# Fitting a nanobody to a harmonin-like protein

How does one binder satisfy a surface that is partly greasy and partly charged? This site on a harmonin-like protein from Schistocerca sets valine, leucine and cysteine on strands beside loops rich in polar groups. Burying nonpolar side chains is generally favourable, but covering polar ones costs them their water, so they need new partners.

The target sequence is: MRCVVQVDVVLLMDAADRRFGFSVAGGQDDGASARVDHVQPGSPADKADLEVGDEILEVNGRSLEDASHTEVISHIHQCIRSRTICLRVKRRSGNRLGE

The starting nanobody is: QVQLVESGGGLVQAGGSLRLSCAVSGRTENILMAGWFRQAPGKEREFVATILWSSGKTLYADSVKGRFTISRDTAKNMVFLQMNSLKIEDTALYYCAVNLRVKGGSPPPGDDNQYWGQGTQVTVSS

Predicted complex (target, then binder):
Amino acid sequence: MRCVVQVDVVLLMDAADRRFGFSVAGGQDDGASARVDHVQPGSPADKADLEVGDEILEVNGRSLEDASHTEVISHIHQCIRSRTICLRVKRRSGNRLGE
Amino acid sequence: QVQLVESGGGLVQAGGSLRLSCAVSGRTENILMAGWFRQAPGKEREFVATILWSSGKTLYADSVKGRFTISRDTAKNMVFLQMNSLKIEDTALYYCAVNLRVKGGSPPPGDDNQYWGQGTQVTVSS
Repeated sequence: MRCVVQVDVVLLMDAADRRFGFSVAGGQDDGASARVDHVQPGSPADKADLEVGDEILEVNGRSLEDASHTEVISHIHQCIRSRTICLRVKRRSGNRLGE
Repeated sequence: QVQLVESGGGLVQAGGSLRLSCAVSGRTENILMAGWFRQAPGKEREFVATILWSSGKTLYADSVKGRFTISRDTAKNMVFLQMNSLKIEDTALYYCAVNLRVKGGSPPPGDDNQYWGQGTQVTVSS
């Protein structure tokens, strides 16, 4: 049985490098949803179990439905001041349930 | 419009305990998450703990994990920090902070929807 789940992932910015440790691809202007493209090993994103391919639905409660790639990046960068970011992601959890 | 008032700070001996409270008023229907930060003299403000408002999921700095517990009361719009096994290095001004959900559309440039209290002093003596 295969599931698609929505989950809130909260990250703390790394104090030393001031980064969350993930990159994003896509946006409304790319014809594809915003999604996690890369997760730096050992980073806050990695420690919070953010996964490559996670579709990013919201940044701090702000919907990305109509956001261009540039707007998505801008929303994420605004979270640097708060040092925390909450991502609502959509994930297919087939590895655990794909049997 | 959004006010955060911290309380519960004070002087405590190392190994002791202290409970901080934060009362949040204004626009409280929009709270996404709340947390605690601290700043010692001459140092940058550092993250202590945060709690997601709806789910209660928590995140802690490594330096306080196992010793500090964040909690919230969604009916009273309060955030708490229970601090146990206090150490001299825990001495700091402790700030409550909340992030509000952004409703609809794009917010004005520069609006991070984060709000801070004025802080409450915690001093740990040997």

Every structure and outcome here is computed, and none is measured. Numbering runs sequentially along each chain and follows no antibody scheme. All swaps are in the binder, and each mutant is made from and compared with the template, the best design so far.

## M33R + Q114K

Would M33R + Q114K be worth keeping? No, predicted binding declines sharply. In the template, M33 rests against target C86 and Q114 against target S82, but the mutant has no reliable modelled placement. Arginine may be too large and charged for the spot by the cysteine, though either swap could be responsible.

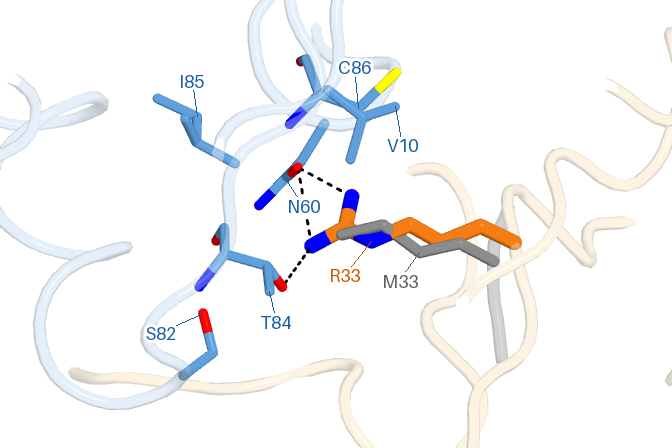
M33R is shown with the old side chain gray, the new one orange, and target residues including V10, T84 and C86 blue. These views use one predicted model apiece and draw its polar contacts as dashes; a bond that most other predictions lack is treated as absent in the text.

## L32P + V102T + D112W

Does L32P + V102T + D112W favour binding or disfavour it? It strongly disfavours it in the prediction. The template's L32 lies against target N60 and C86, its V102 meets target R62, and its D112 grazes target Q78 and R81. No convincing complex emerges for the mutant. Proline could distort CDR1, or tryptophan could crowd the target's helix.

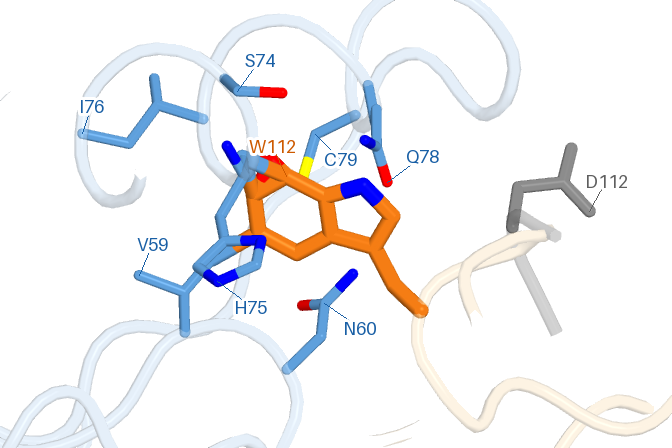
D112W is shown with target N60, H75, Q78 and C79.

## N99Y + V102L + G105A

Does N99Y + V102L + G105A leave affinity intact? No, predicted affinity drops. Binder Y99 presses on target N60, which asparagine only brushed, and binder L102 still meets target R62. Binder A105 loses glycine's faint contact with that arginine. These modest changes do not clearly explain the decline.

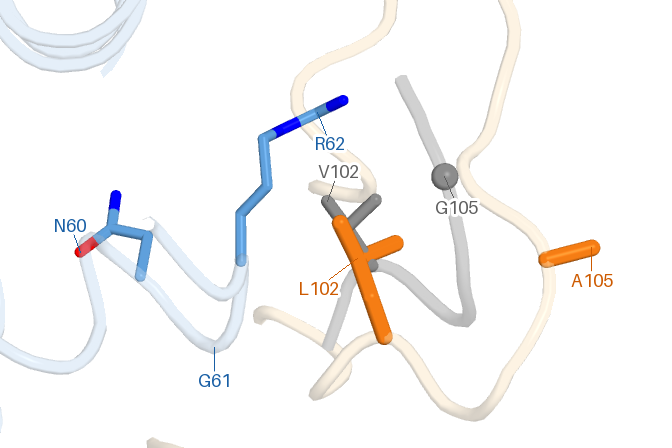
V102L and G105A appear with target N60, G61 and R62.

## V102T + G105S + P107T

Weaker or stronger: the binder with V102T + G105S + P107T? Neither, by prediction, so the template stays. Binder positions 102 and 107 loosen their contact with target R62, while 105 still skims it, suggesting that this packing contributes little. Tolerance of V102T here also points to L32P or D112W as the likelier cause of the earlier loss.

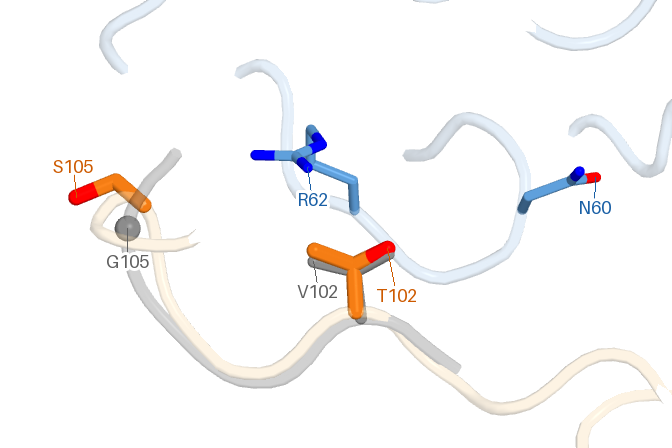
V102T and G105S appear with target N60 and R62.

## L52R + L59W + Q114T

If L52R + L59W + Q114T were adopted, would binding benefit? No, it is expected to decline greatly. The template's L52 covers target C86, its L59 fits against target V10, L11 and L12, and its Q114 meets target S82. The mutant cannot be placed with confidence. Added charge and bulk plausibly spoil the fit to the nonpolar strands.

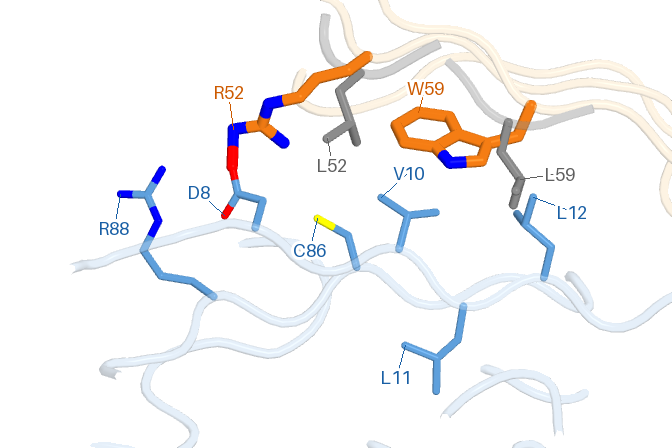
L59W and L52R are drawn with target V10, L11, L12 and C86.

## R101L + D112E

Does R101L + D112E favour binding or disfavour it? It heavily disfavours predicted binding. Template R101 forms a salt bridge with target E58 and leans on target G61, although it lies near the target's positive R88. Leucine cannot make that bridge, which may explain why no dependable pose emerges, but D112E could contribute too.

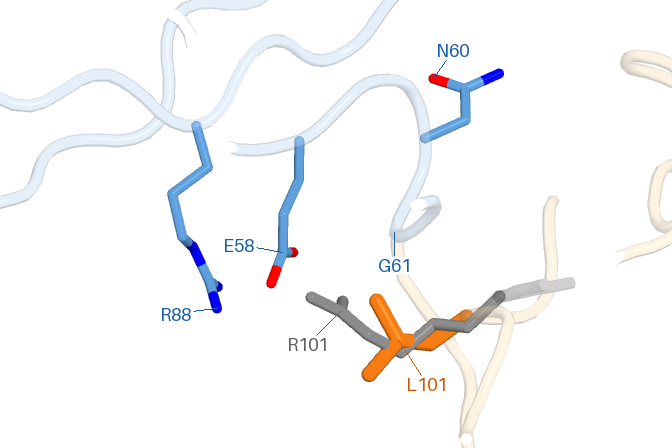
R101L is drawn with target E58, G61 and R88.

## L100V + R101T

Does affinity survive L100V + R101T? No, computed affinity falls steeply, and the mutant's position on the target is uncertain. Binder L100 only grazes target N60 in the template, so the stronger suspect is R101T, whose short, neutral side chain cannot replace the salt bridge to target E58.

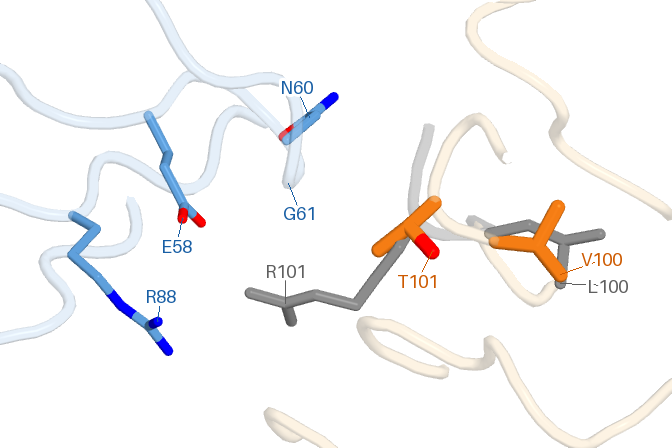
R101T and L100V are shown with target E58, N60 and R88.

## K57Y + R101T

Weaker or stronger: the binder with K57Y + R101T? Much weaker in the prediction, again without a trustworthy pose. The swaps remove both the lysine that hydrogen-bonds to the backbone of target D8 and the arginine paired with target E58. Repeated losses implicate binder R101, although it has not been changed alone.

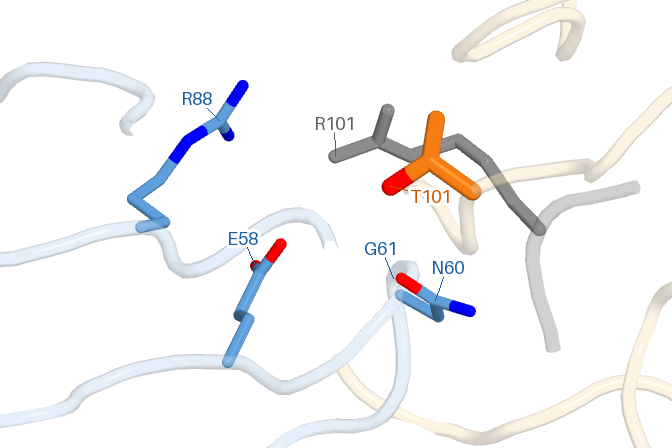
R101T appears with target E58, N60, G61 and R88.

## V102I + P107K

Would V102I + P107K be worth keeping? Not especially; predicted binding barely changes, and the template stays. Binder I102 rests on target R62 as valine does, while binder K107 touches it more lightly than proline. The added positive charge may be too peripheral to matter.

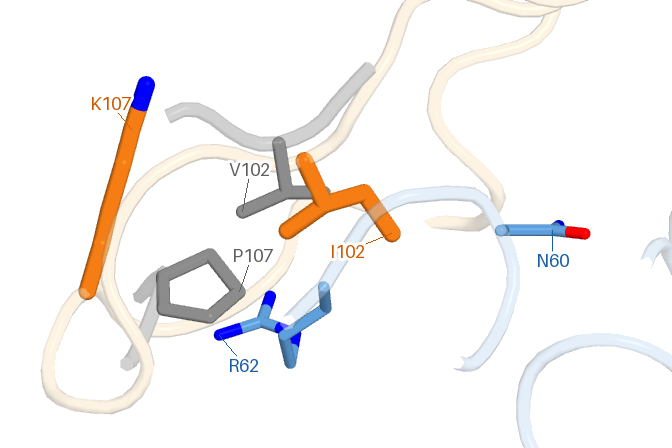
V102I and P107K are drawn with target N60 and R62.

## V102D + P107E + D112E

Does V102D + P107E + D112E favour binding or disfavour it? Neither, the prediction suggests, and the swaps are left behind. Binder D102 adds a salt bridge to target R62 and a backbone hydrogen bond with target N60. Binder E107 only skims the target, and binder E112 has no lasting contact. The new bonds may merely repay the cost of stripping water from polar groups. Tolerance of D112E also casts more suspicion on its earlier companion, R101L.

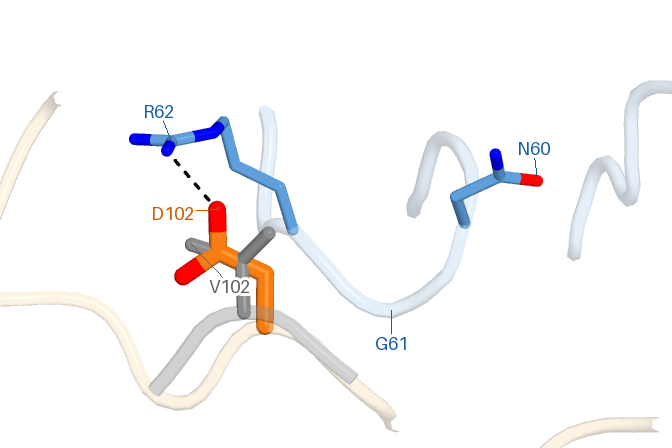
V102D is shown with target N60, G61 and R62.

## P108S + Q114K

Does P108S + Q114K leave affinity unchanged? No, predicted affinity increases greatly, and this mutant becomes the template. Binder S108 brushes target Q78, where proline had no steady partner. Binder K114 trades glutamine's packing on target S82 for light contact with target N60, S82 and T84.

The pose also shifts. Binder F37 now meets target S82, binder N99 settles against target N60 and hydrogen-bonds to its backbone, and binder L52 leaves target C86. The gain probably comes from this reseating, though neither swap can be credited alone. M33R now looks the likelier culprit in the first mutant.

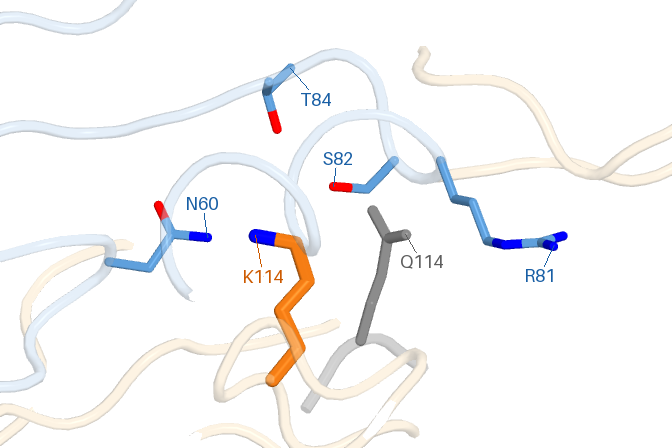
Q114K appears with target N60, R81, S82 and T84.

## G104K + S106E

Weaker or stronger: the binder with G104K + S106E? Stronger, as modelled, and both swaps join the template. Binder K104 makes a salt bridge with target D66, replacing glycine's backbone hydrogen bonds to target R62 and S63. Binder E106 gives up serine's bond to target E71.

Nearby, binder G105 and P107 release the target around S74 and H75, while the backbones of binder P109 and D111 bond to target R62. The new charge pair and rearranged loop apparently outweigh the losses.

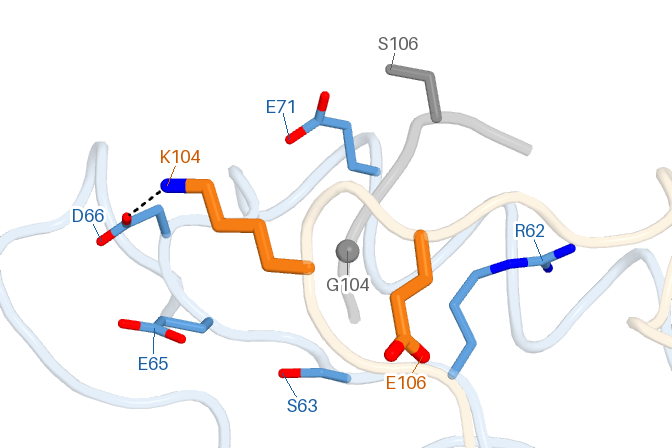
G104K and S106E are drawn with target R62, S63, D66 and E71.

## S108Y + D112N

If S108Y + D112N were adopted, would it be worth keeping? No, predicted binding declines sharply. In this template, D112 hydrogen-bonds to target S82 and, through its backbone, to target N60. Binder N112 lies against target N60 and C79 but makes neither bond, and binder N99 loses its own bond to target N60. Binder Y108 presses on target R62 more firmly than serine did. The disrupted polar network may explain the loss, though either swap could cause it.

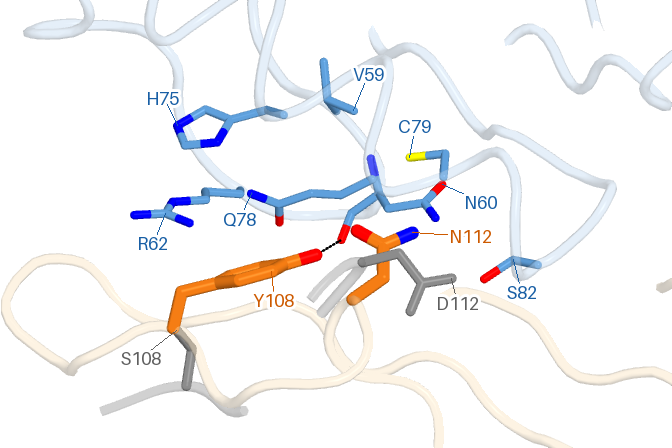
D112N and S108Y are shown with target N60, R62, C79 and S82.

## L32N + N113G

Does L32N + N113G favour binding or disfavour it? It strongly disfavours computed binding. Binder N32 meets target G61 instead of covering target N60 and C86. Binder G113 lacks asparagine's hydrogen bond to the backbone of target N60, and binder N99 loses its bond there too. Binder D111 also stops bonding to target R62. Both the lost nonpolar cover and the frayed network may contribute.

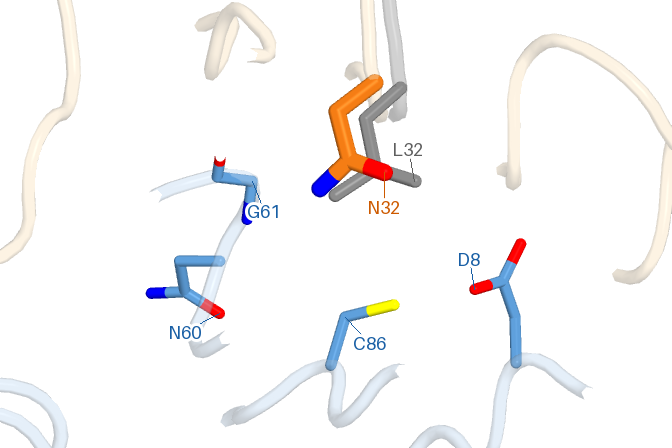
L32N appears with target N60, G61 and C86.

## L32V + L52N + T58A

Does L32V + L52N + T58A leave affinity as it is? No, predicted affinity rises, and this mutant becomes the template. Binder V32 keeps leucine's contact with target C86 but leaves target N60. Binder N52 stays against target V10 and adds a hydrogen bond to the backbone of target D8. Binder position 58 has no steady contact before or after.

Binder M33 gains packing against target V10, T84 and I85, so the swaps may together let the nanobody sit closer to the strands.

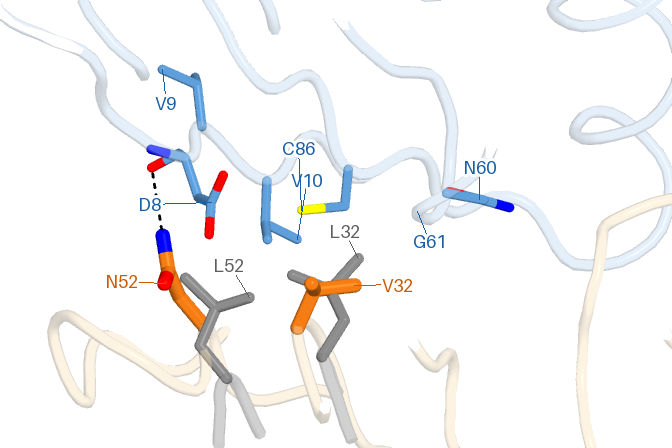
L32V and L52N are drawn with target D8, V10, N60 and C86.

## N99G + R101K

Weaker or stronger: the binder with N99G + R101K? Far weaker by prediction, with no reliable placement. The template's N99 bonds to the backbone of target N60, and its R101 now forms salt bridges with target D8 and E58. Glycine removes the amide, and lysine keeps the charge but lacks arginine's broad hydrogen-bonding head. Either loss could be decisive.

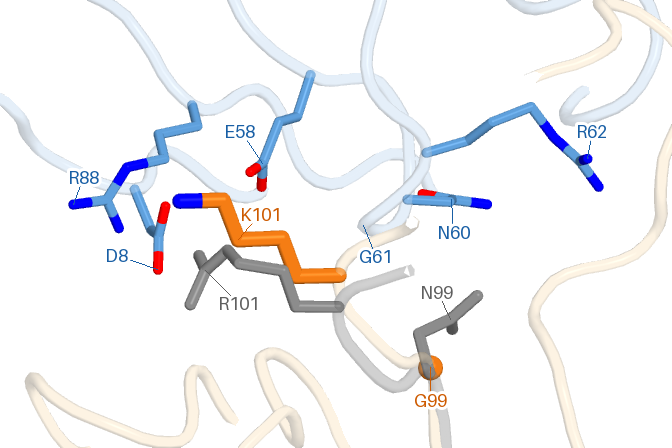
R101K and N99G, laid onto the template's pose, are shown with target D8, E58, N60 and R88.

## E29D + V32F + N52L

Would E29D + V32F + N52L be worth keeping? No, predicted binding declines greatly. Binder position 29 has no lasting contact either way. Binder F32 spreads beyond target C86 onto target N60 and G61, while binder L52 keeps target V10 but loses the bond to target D8. Binder M33 withdraws from target T84 and I85, and binder T50 from target T84. The larger ring may prop the surfaces apart, although its effect is not isolated.

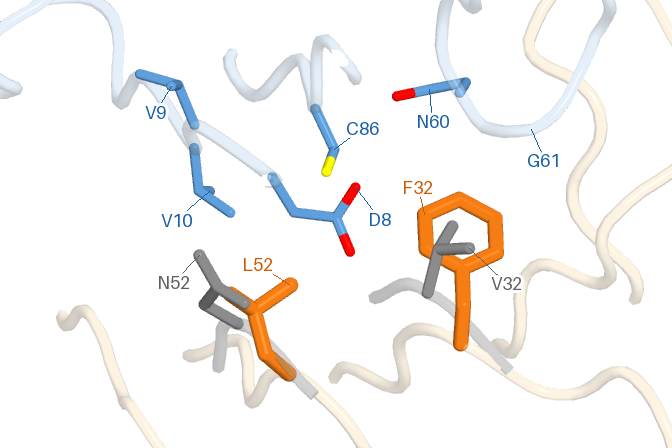
V32F and N52L appear with target D8, V10, G61 and C86.

## What this target wants

The best design carries L32V + L52N + T58A + G104K + S106E + P108S + Q114K. It is predicted to bind far better than the start, with a confidently modelled interface.

Its sequence is: QVQLVESGGGLVQAGGSLRLSCAVSGRTENIVMAGWFRQAPGKEREFVATINWSSGKALYADSVKGRFTISRDTAKNMVFLQMNSLKIEDTALYYCAVNLRVKKGEPSPGDDNKYWGQGTQVTVSS

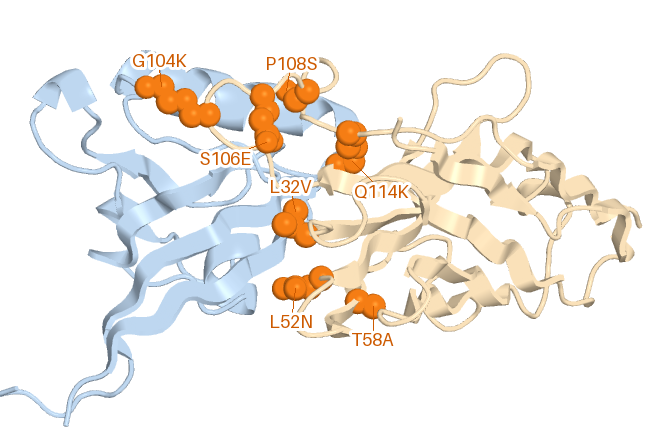
The final complex shows the target pale blue, the binder pale orange, and side chains that differ from the start as orange spheres.

The predictions favour moderately sized nonpolar side chains over the target's strands. Binder V32, M33 and L59, helped by framework F47, cover the patch around target V10, L12, T84 and C86. At its edge, a small amide at binder position 52 reaches the backbone of target D8.

In CDR3, they favour well-placed polar groups: R101 facing target D8 and E58, K104 facing target D66, N99 and N113 bonding to the backbone of target N60, and D112 bonding to target S82. Binder S108 and K114, favoured as a pair, end up bonded to target R62 and T84 respectively. Binder positions 102 and 107 accept varied chemistry in the starting pose without predicted gain.

The predictions argue against added bulk or charge over the nonpolar patch, replacing binder R101, and disturbing the hydrogen bonds around target N60. Because every mutant combines swaps, these preferences for individual positions remain inferences.